Ranking minibinder mutants against a PRD domain protein

The target is a PRD domain protein from Bacillaceae.

Target sequence: MYIKGVKNVEKKDLTNYFMNSQDPDVCESIYNDAVNYIDSNGYEIKDDQREALLNHISEMVKRNQRKEIMQVEDKKLFEEVSQESIKQARELVKQLEHISDDETYLLSIHFEVVKYNQSK

Starting binder sequence: NRPVTDEEEKALLKFVLEAVEKDEMPEEILKAVEERFKDLVEKDLPSDIHAVYFLLFIVLLHKKIEKNQ

A model of the two together, with the target as the first chain:
């Protein structure tokens, strides 16, 4: 994972990401839902993957606060992402009223990549 | 957005496969992704979007390994 220098996400670091989103309560709720989904399916998440997920959710919520519409032009690259990962991402993206549905593709990769970690 | 050629994709996948087999994922993998996909990842994209394309490549690499085994 690109973010190799990041250790376990401590409580203080979580608060910084939540505040960066400009909607901390929503950011925390979506992050908790995402982590609970991963844990409930028996996947393990590496520390750098967790930070990448947290950073993504923080930036995504910030885009929602700013009503920034992001288009994914290369959707075909995501065709190999499982429908499970797409469905989970869609459920979270739907909670944000002012961003593009295309955000589903971007978020889905975070759920897909953890499937390849060594675990049950 | 410009499609990546089959030869360019093979070269990038081979490079990343070698790094994965050596358990060397961090900066080397990022550099490979940035060099191969910089036309797909505009230089002004936010850091979370850069990470998405890096993770997408890792996913595609794992799926390729599964199909070959």
């Amino acid at each position: 994972m690109y973010i190799k220098g990041v250790k376990n996400v401590e409580k203080k670091d979580l608060t910084n990401y939540f505040m960066n989103s400009q909607d901390p309560d929503v950011c925390e709720s979506i992050y908790n839902d995402a982590v609970n989904y991963i844990d409930s399916n028996g996947y393990e998440i590496k520390d750098d993957q967790r930070e990448a997920l947290l950073n993504h959710i923080s930036e995504m919520v910030k885009r929602n606060q700013r009503k920034e519409i992001m288009q994914v032009e290369d959707k075909k690259l995501f065709e190999e992402v499982s429908q499970e990962s797409i469905k989970q991402a869609r459920e979270l993206v739907k909670q944000l009223e002012h961003i593009s549905d295309d955000e589903t593709y971007l978020l889905s990769i975070h759920f897909e990549v953890v499937k390849y970690n060594q675990s049950k | 957005n410009r499609p990546v050629t089959d030869e360019e994709e093979k070269a990038l996948l081979k490079f990343v496969l070698e790094a994965v087999e050596k358990d060397e994922m961090p900066e080397e993998i990022l550099k490979a992704v940035e060099e191969r996909f910089k036309d797909l990842v505009e230089k002004d994209l936010p850091s979370d979007i850069h990470a998405v394309y890096f993770l997408l490549f890792i996913v595609l690499l794992h799926k390729k390994i599964e199909k070959n085994q």

Every structure and outcome here is a computational prediction, with no experiment to confirm it.

With isoleucine in place of Asp48, the binder likely ranks far below the starting design, which remains the incumbent. The aspartate, in the binder's third helix, lies against the target's His56 and Glu59 and forms a salt bridge with its Arg63. Isoleucine removes a like charge near Glu59 but cannot pair with the arginine. Losing that pair may be the cause, although the mutant's placement is too uncertain to show its contacts.

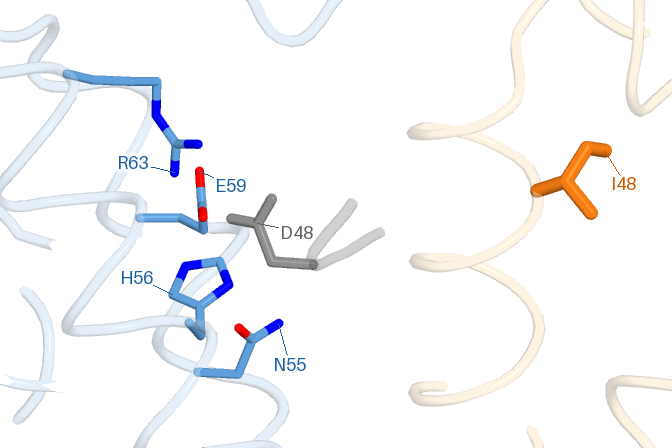
Isoleucine (orange) in place of Asp48 (gray) is overlaid on the earlier pose, with target Asn55, His56, Glu59 and Arg63 in blue. Throughout, dashed lines are the polar contacts of just the one model drawn; a bond that most other predictions lack is treated as absent in the text.

For the mutant with glutamine in place of Leu17, the prediction is that it binds about as well as the incumbent. Neither residue at this first-helix position keeps a contact with the target. The binder shifts, and the mutation is not kept.

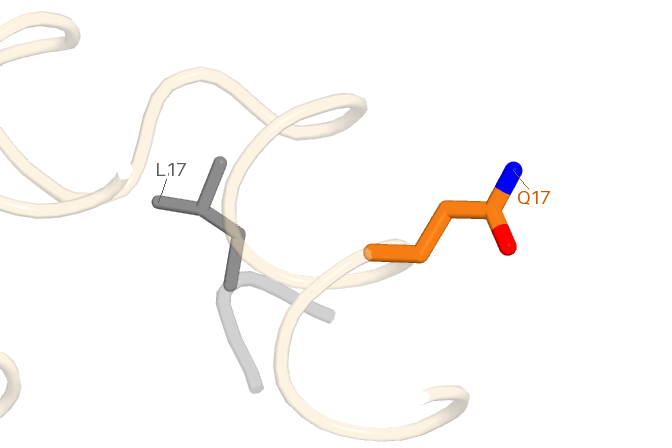
Glutamine in place of Leu17 is shown with the old binder overlaid on the new pose and no target residue nearby.

Per the model, combining tryptophan in place of Glu27, isoleucine in place of Phe54 and tyrosine in place of His62 probably leaves recognition of the target intact. Position 27, in the second helix, stays off the interface. In the third helix, position 54 loses its contact with target Tyr2 as the binder shifts, while the new ring at 62 rests on target Tyr116 as histidine does. The incumbent stands.

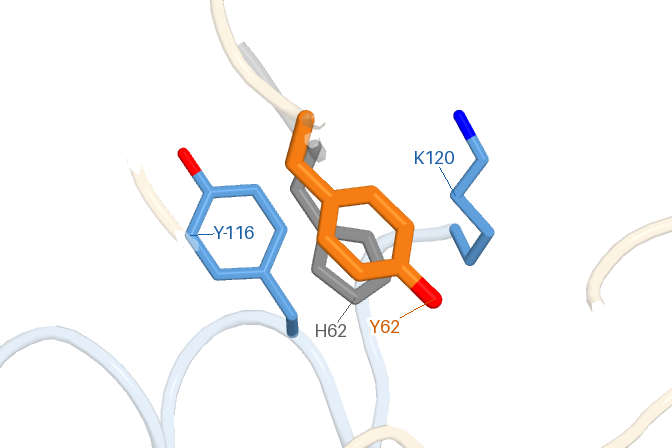
Tyrosine in place of His62 appears with target Tyr116 and Lys120.

With aspartate installed in place of Pro26, the mutant is expected to prove an equivalent binder. This second-helix position holds no lasting contact with the target before or after, so the new charge has no evident partner. Proline stays.

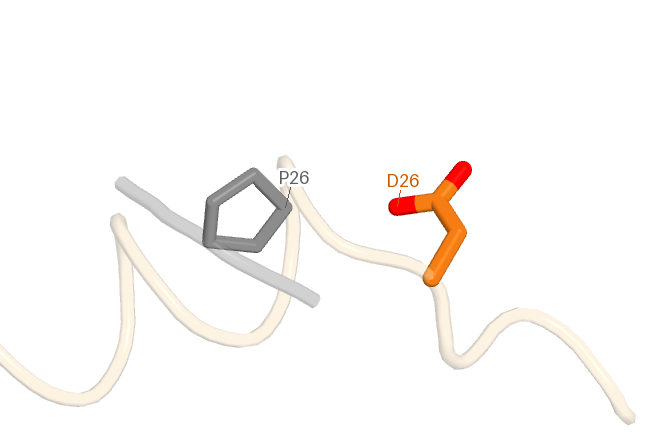
Aspartate in place of Pro26 is shown with the old binder overlaid on the new pose and no target residue in range.

The binder bearing aspartate in place of Glu27, isoleucine in place of Leu40 and threonine in place of Ile58 is predicted to engage the target about as tightly as the incumbent does. The pose moves, but only marginal contacts are involved: position 27 has none, position 40 stops grazing target Asp74 and Leu77, and position 58 still brushes target Val113. None of the mutations is retained.

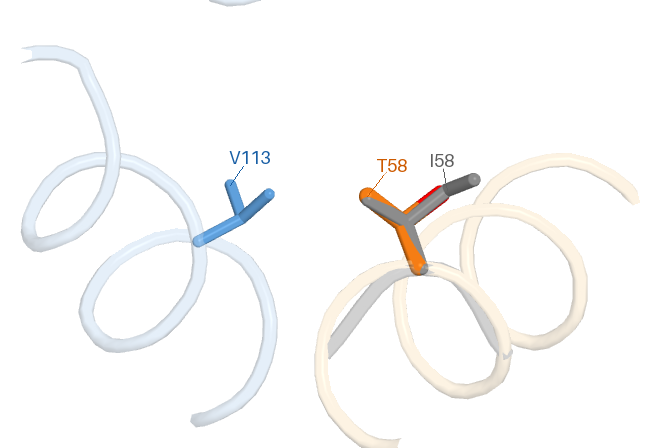
Threonine in place of Ile58 appears with target Val113.

With alanine in place of Val52, the binder likely ranks alongside the incumbent. This third-helix valine nestles against the target's hydrophobic Phe78, Leu106 and Ile109, whereas alanine reaches only Leu106. The binder resettles, giving up other contacts with target Met70 and Ile109 but bringing its own Ile49 and Tyr53 onto Leu106, which may compensate. Valine stays.

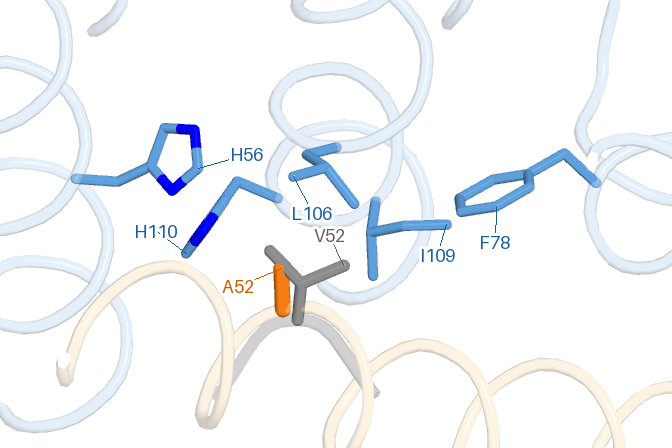
Alanine in place of Val52 appears with target His56, Phe78, Leu106, Ile109 and His110.

For the mutant with alanine in place of Glu9, lysine in place of Asp44 and isoleucine in place of Pro46, the prediction is that it binds far better. Ala9, in the first helix, makes no stable contact. In the loop before the third helix, Lys44 forms a salt bridge with target Glu51, and Ile46 grazes target Asn55. The binder shifts, and its second helix joins the interface: Glu34 pairs with target Lys46, and Phe37 meets target Asp48 and Ala52. Some contacts lapse, including the salt bridge from binder Lys63 to target Glu112. Reversing a negative charge near an acidic patch plausibly helps, but no one mutation can be credited. All three pass into the new incumbent.

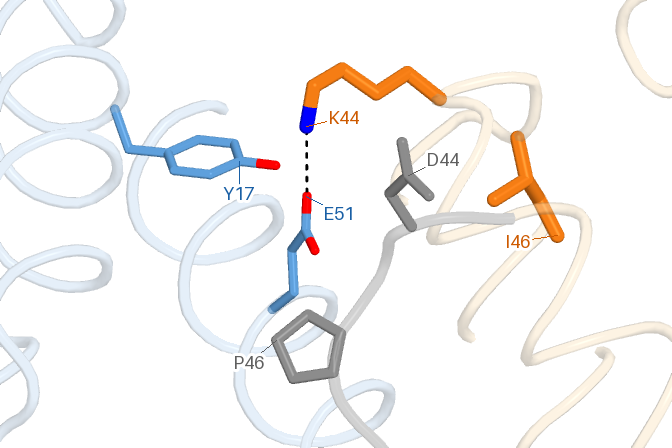
Lysine in place of Asp44 and isoleucine in place of Pro46 appear with target Tyr17 and Glu51, the old binder overlaid on the new pose.

Per the model, combining histidine in place of Lys38, tryptophan in place of Ile49 and methionine in place of Glu66 probably leaves recognition much as it is. Each position keeps its partner. His38 hydrogen-bonds to target Asp48 where lysine leans on it, Trp49 covers target Leu106 as well as Met70, and Met66 stays against target Tyr116. The added contacts bring no evident benefit, and the incumbent stands.

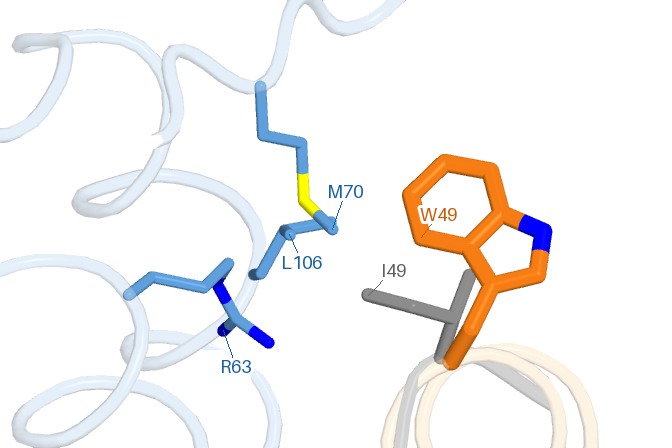
Tryptophan in place of Ile49 appears with target Arg63, Met70 and Leu106.

With phenylalanine installed in place of Leu56, the mutant is expected to prove a comparable binder. The ring preserves this third-helix position's contacts with target Leu77 and Ile109 and also reaches Glu80. The site seems to accept either hydrophobic side chain, and leucine is retained.

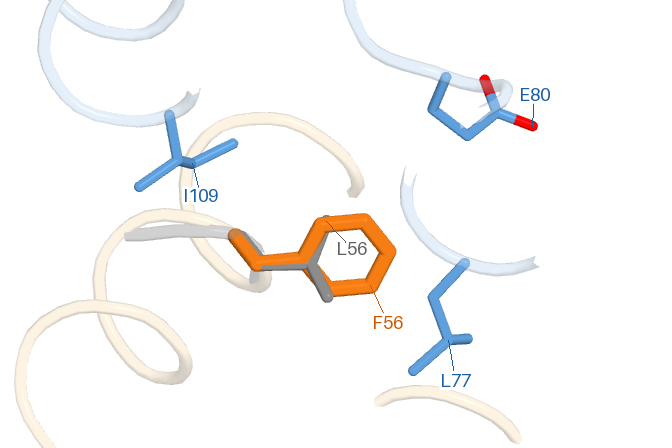
Phenylalanine in place of Leu56 appears with target Leu77, Glu80 and Ile109.

The binder bearing tryptophan in place of Val59 is predicted to engage the target more tightly than the incumbent does. From the third helix, valine touches target Ile109, Glu112, Val113 and Tyr116. Tryptophan gives up Val113 but extends to Glu80 and Val81 in a target loop, while binder Lys63 gains a salt bridge with Glu80. The broad indole ring may help by spanning helix and loop. This mutant becomes the incumbent.

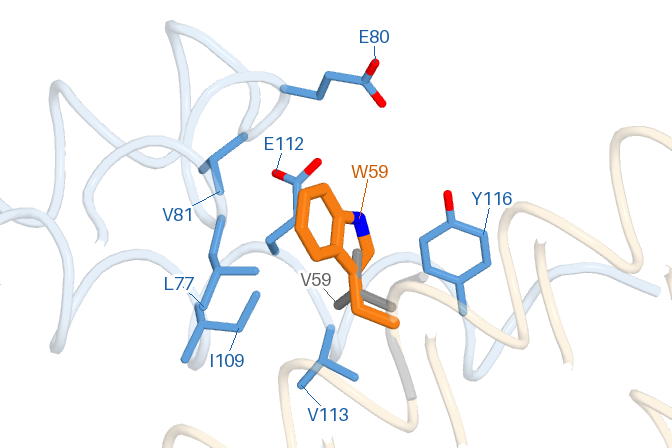
Tryptophan in place of Val59 appears with target Leu77, Glu80, Val81, Ile109, Glu112, Val113 and Tyr116.

With alanine in place of Phe57, the binder likely ranks above the incumbent. Neither side chain at this third-helix position holds a contact with the target, and some contacts elsewhere disappear, including that of binder Trp59 with target Tyr116. The contacts do not explain the gain. Ala57 is carried forward.

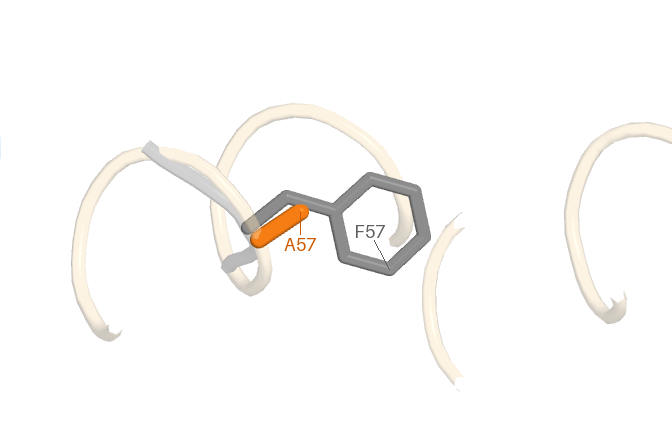
Alanine in place of Phe57 is shown with no target residue close enough to draw.

For the mutant with arginine in place of His62, the prediction is that it binds about the same. Arginine still rests on target Tyr116, but brings a positive charge near target Lys46. Any repulsion appears to cost little, perhaps because both side chains are flexible. Histidine stays.

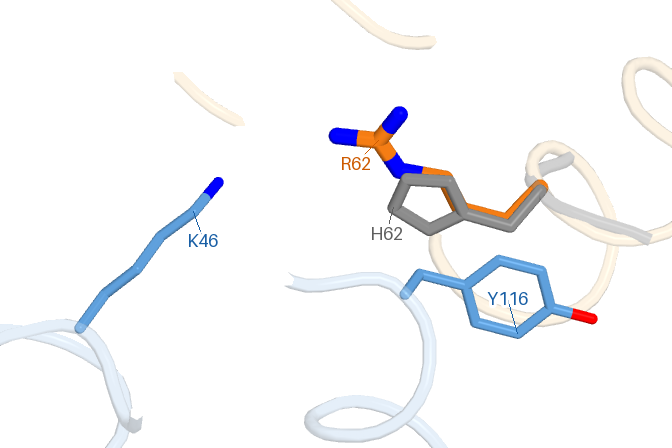
Arginine in place of His62 appears with target Lys46 and Tyr116.

Per the model, combining tyrosine in place of Val41, glutamate in place of Asp48 and glutamine in place of His62 probably impairs recognition. Glu48 and Gln62 keep their predecessors' partners. Tyr41, in the second helix, leaves target Asp48, stays on Glu51 and reaches Ala52 and Asn55, hydrogen-bonding to the latter. Binder Glu34 and Lys38 lose their hold on target Lys46 and Asp48. The bulky tyrosine may unsettle this helix, but its effect cannot be separated from the others. The incumbent stands.

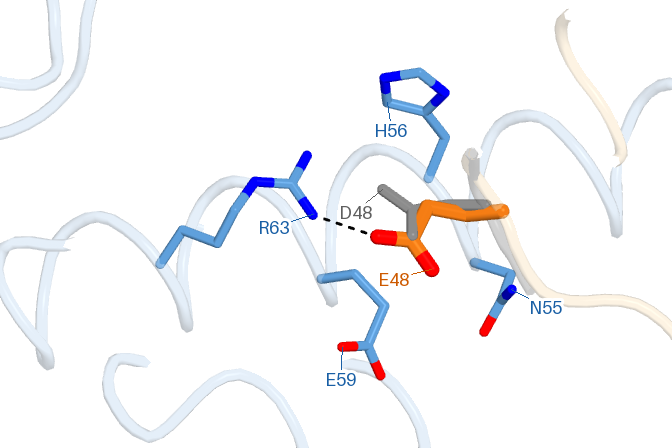
Glutamate in place of binder Asp48 appears with target Asn55, His56, Glu59 and Arg63.

With phenylalanine in place of Leu55, isoleucine in place of Leu56 and valine in place of Trp59 installed, the mutant is expected to prove an equivalent binder. Along the third helix, Phe55 adds target Gln49 and Ala52 to leucine's partners Ile109, His110 and Val113. Ile56 loses target Leu77, and Val59 withdraws from the target loop onto Val113 and Tyr116. Added bulk at one position may offset its loss at another. The mutations are not kept.

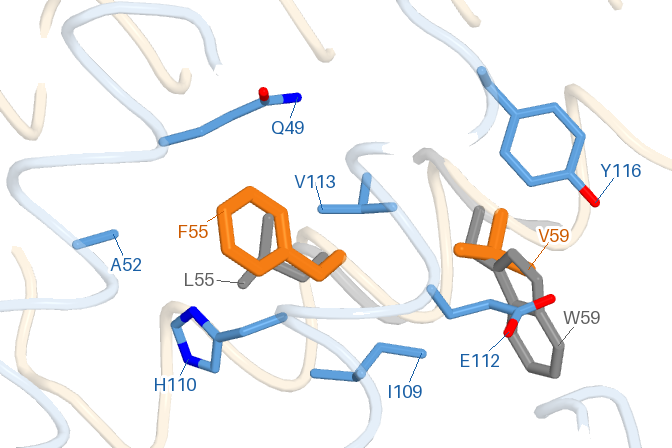
Valine in place of Trp59 and phenylalanine in place of Leu55 appear with target Gln49, Ala52, Ile109, His110, Glu112, Val113 and Tyr116.

The binder bearing lysine in place of Leu13 is predicted to engage the target less tightly than the incumbent does. This first-helix leucine lies against target Leu77. Lysine keeps that contact and adds a salt bridge to target Asp74, while binder Leu56 loses target Phe78. Placing a charge beside a hydrophobic patch may cost more than the ion pair returns. Leucine stays.

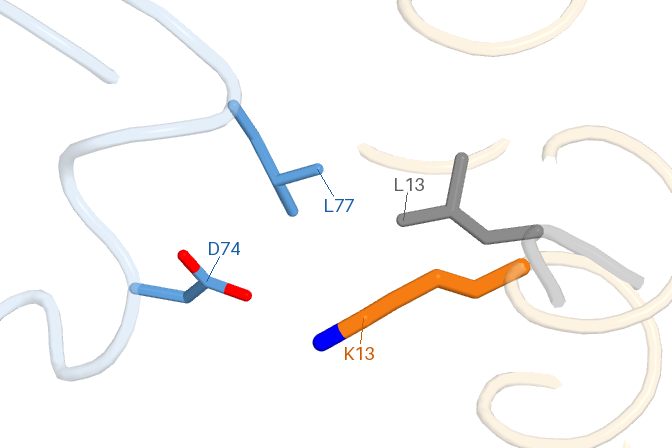
Lysine in place of Leu13 appears with target Asp74 and Leu77.

With glycine in place of Lys44, valine in place of Trp59 and methionine in place of His62, the binder likely ranks alongside the incumbent. Gly44 forfeits the salt bridge to target Glu51, Val59 loses the target loop and a hydrogen bond to target Glu112, and Met62 remains on target Tyr116. New contacts from binder Leu60 and Lys63 to target Glu80 may compensate. Neither Lys44 nor Trp59 seems indispensable, though the incumbent keeps both.

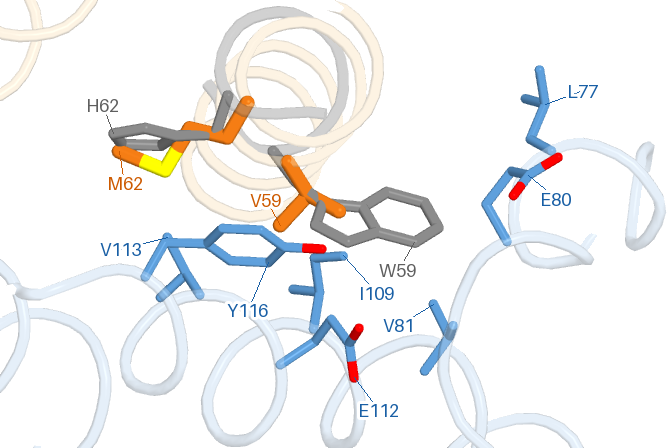
Valine in place of Trp59 and methionine in place of His62 appear with target Leu77, Glu80, Val81, Ile109, Glu112, Val113 and Tyr116.

The best design overall carries Ala9, Lys44, Ile46, Ala57 and Trp59. It is predicted to bind far better than the starting design, with a confidently modelled interface.

Final binder sequence: NRPVTDEEAKALLKFVLEAVEKDEMPEEILKAVEERFKDLVEKKLISDIHAVYFLLAIWLLHKKIEKNQ

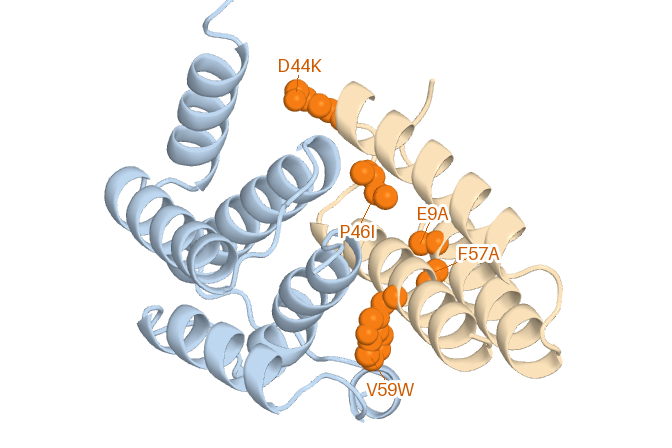
The final complex shows the target in pale blue and the binder in pale orange, with side chains that differ from the start as orange spheres.

Against this target, the predictions favor a hydrophobic face on the binder's third helix. Ile49, Val52, Leu55 and Leu56, joined by Leu13 from the first helix, cover the target's Met70, Leu77, Phe78, Leu106, Ile109 and Val113, with some latitude in side-chain size. Tryptophan at binder position 59 extends this face to the target loop and is favored as a single mutation, although valine matches it in some combinations. Alanine is preferred to phenylalanine at 57, while position 62 accepts varied side chains against target Tyr116.

Around that face, the predictions favor complementary charges: binder Asp48 with target Arg63, binder Glu34 with target Lys46, binder Lys63 with target Glu80 and, apparently dispensably, binder Lys44 with target Glu51. The binder's Phe37, Lys38 and Val41 add packing from the second helix. The choices to avoid, on these predictions, are isoleucine in place of Asp48, lysine in place of Leu13, and the combination of Tyr41, Glu48 and Gln62.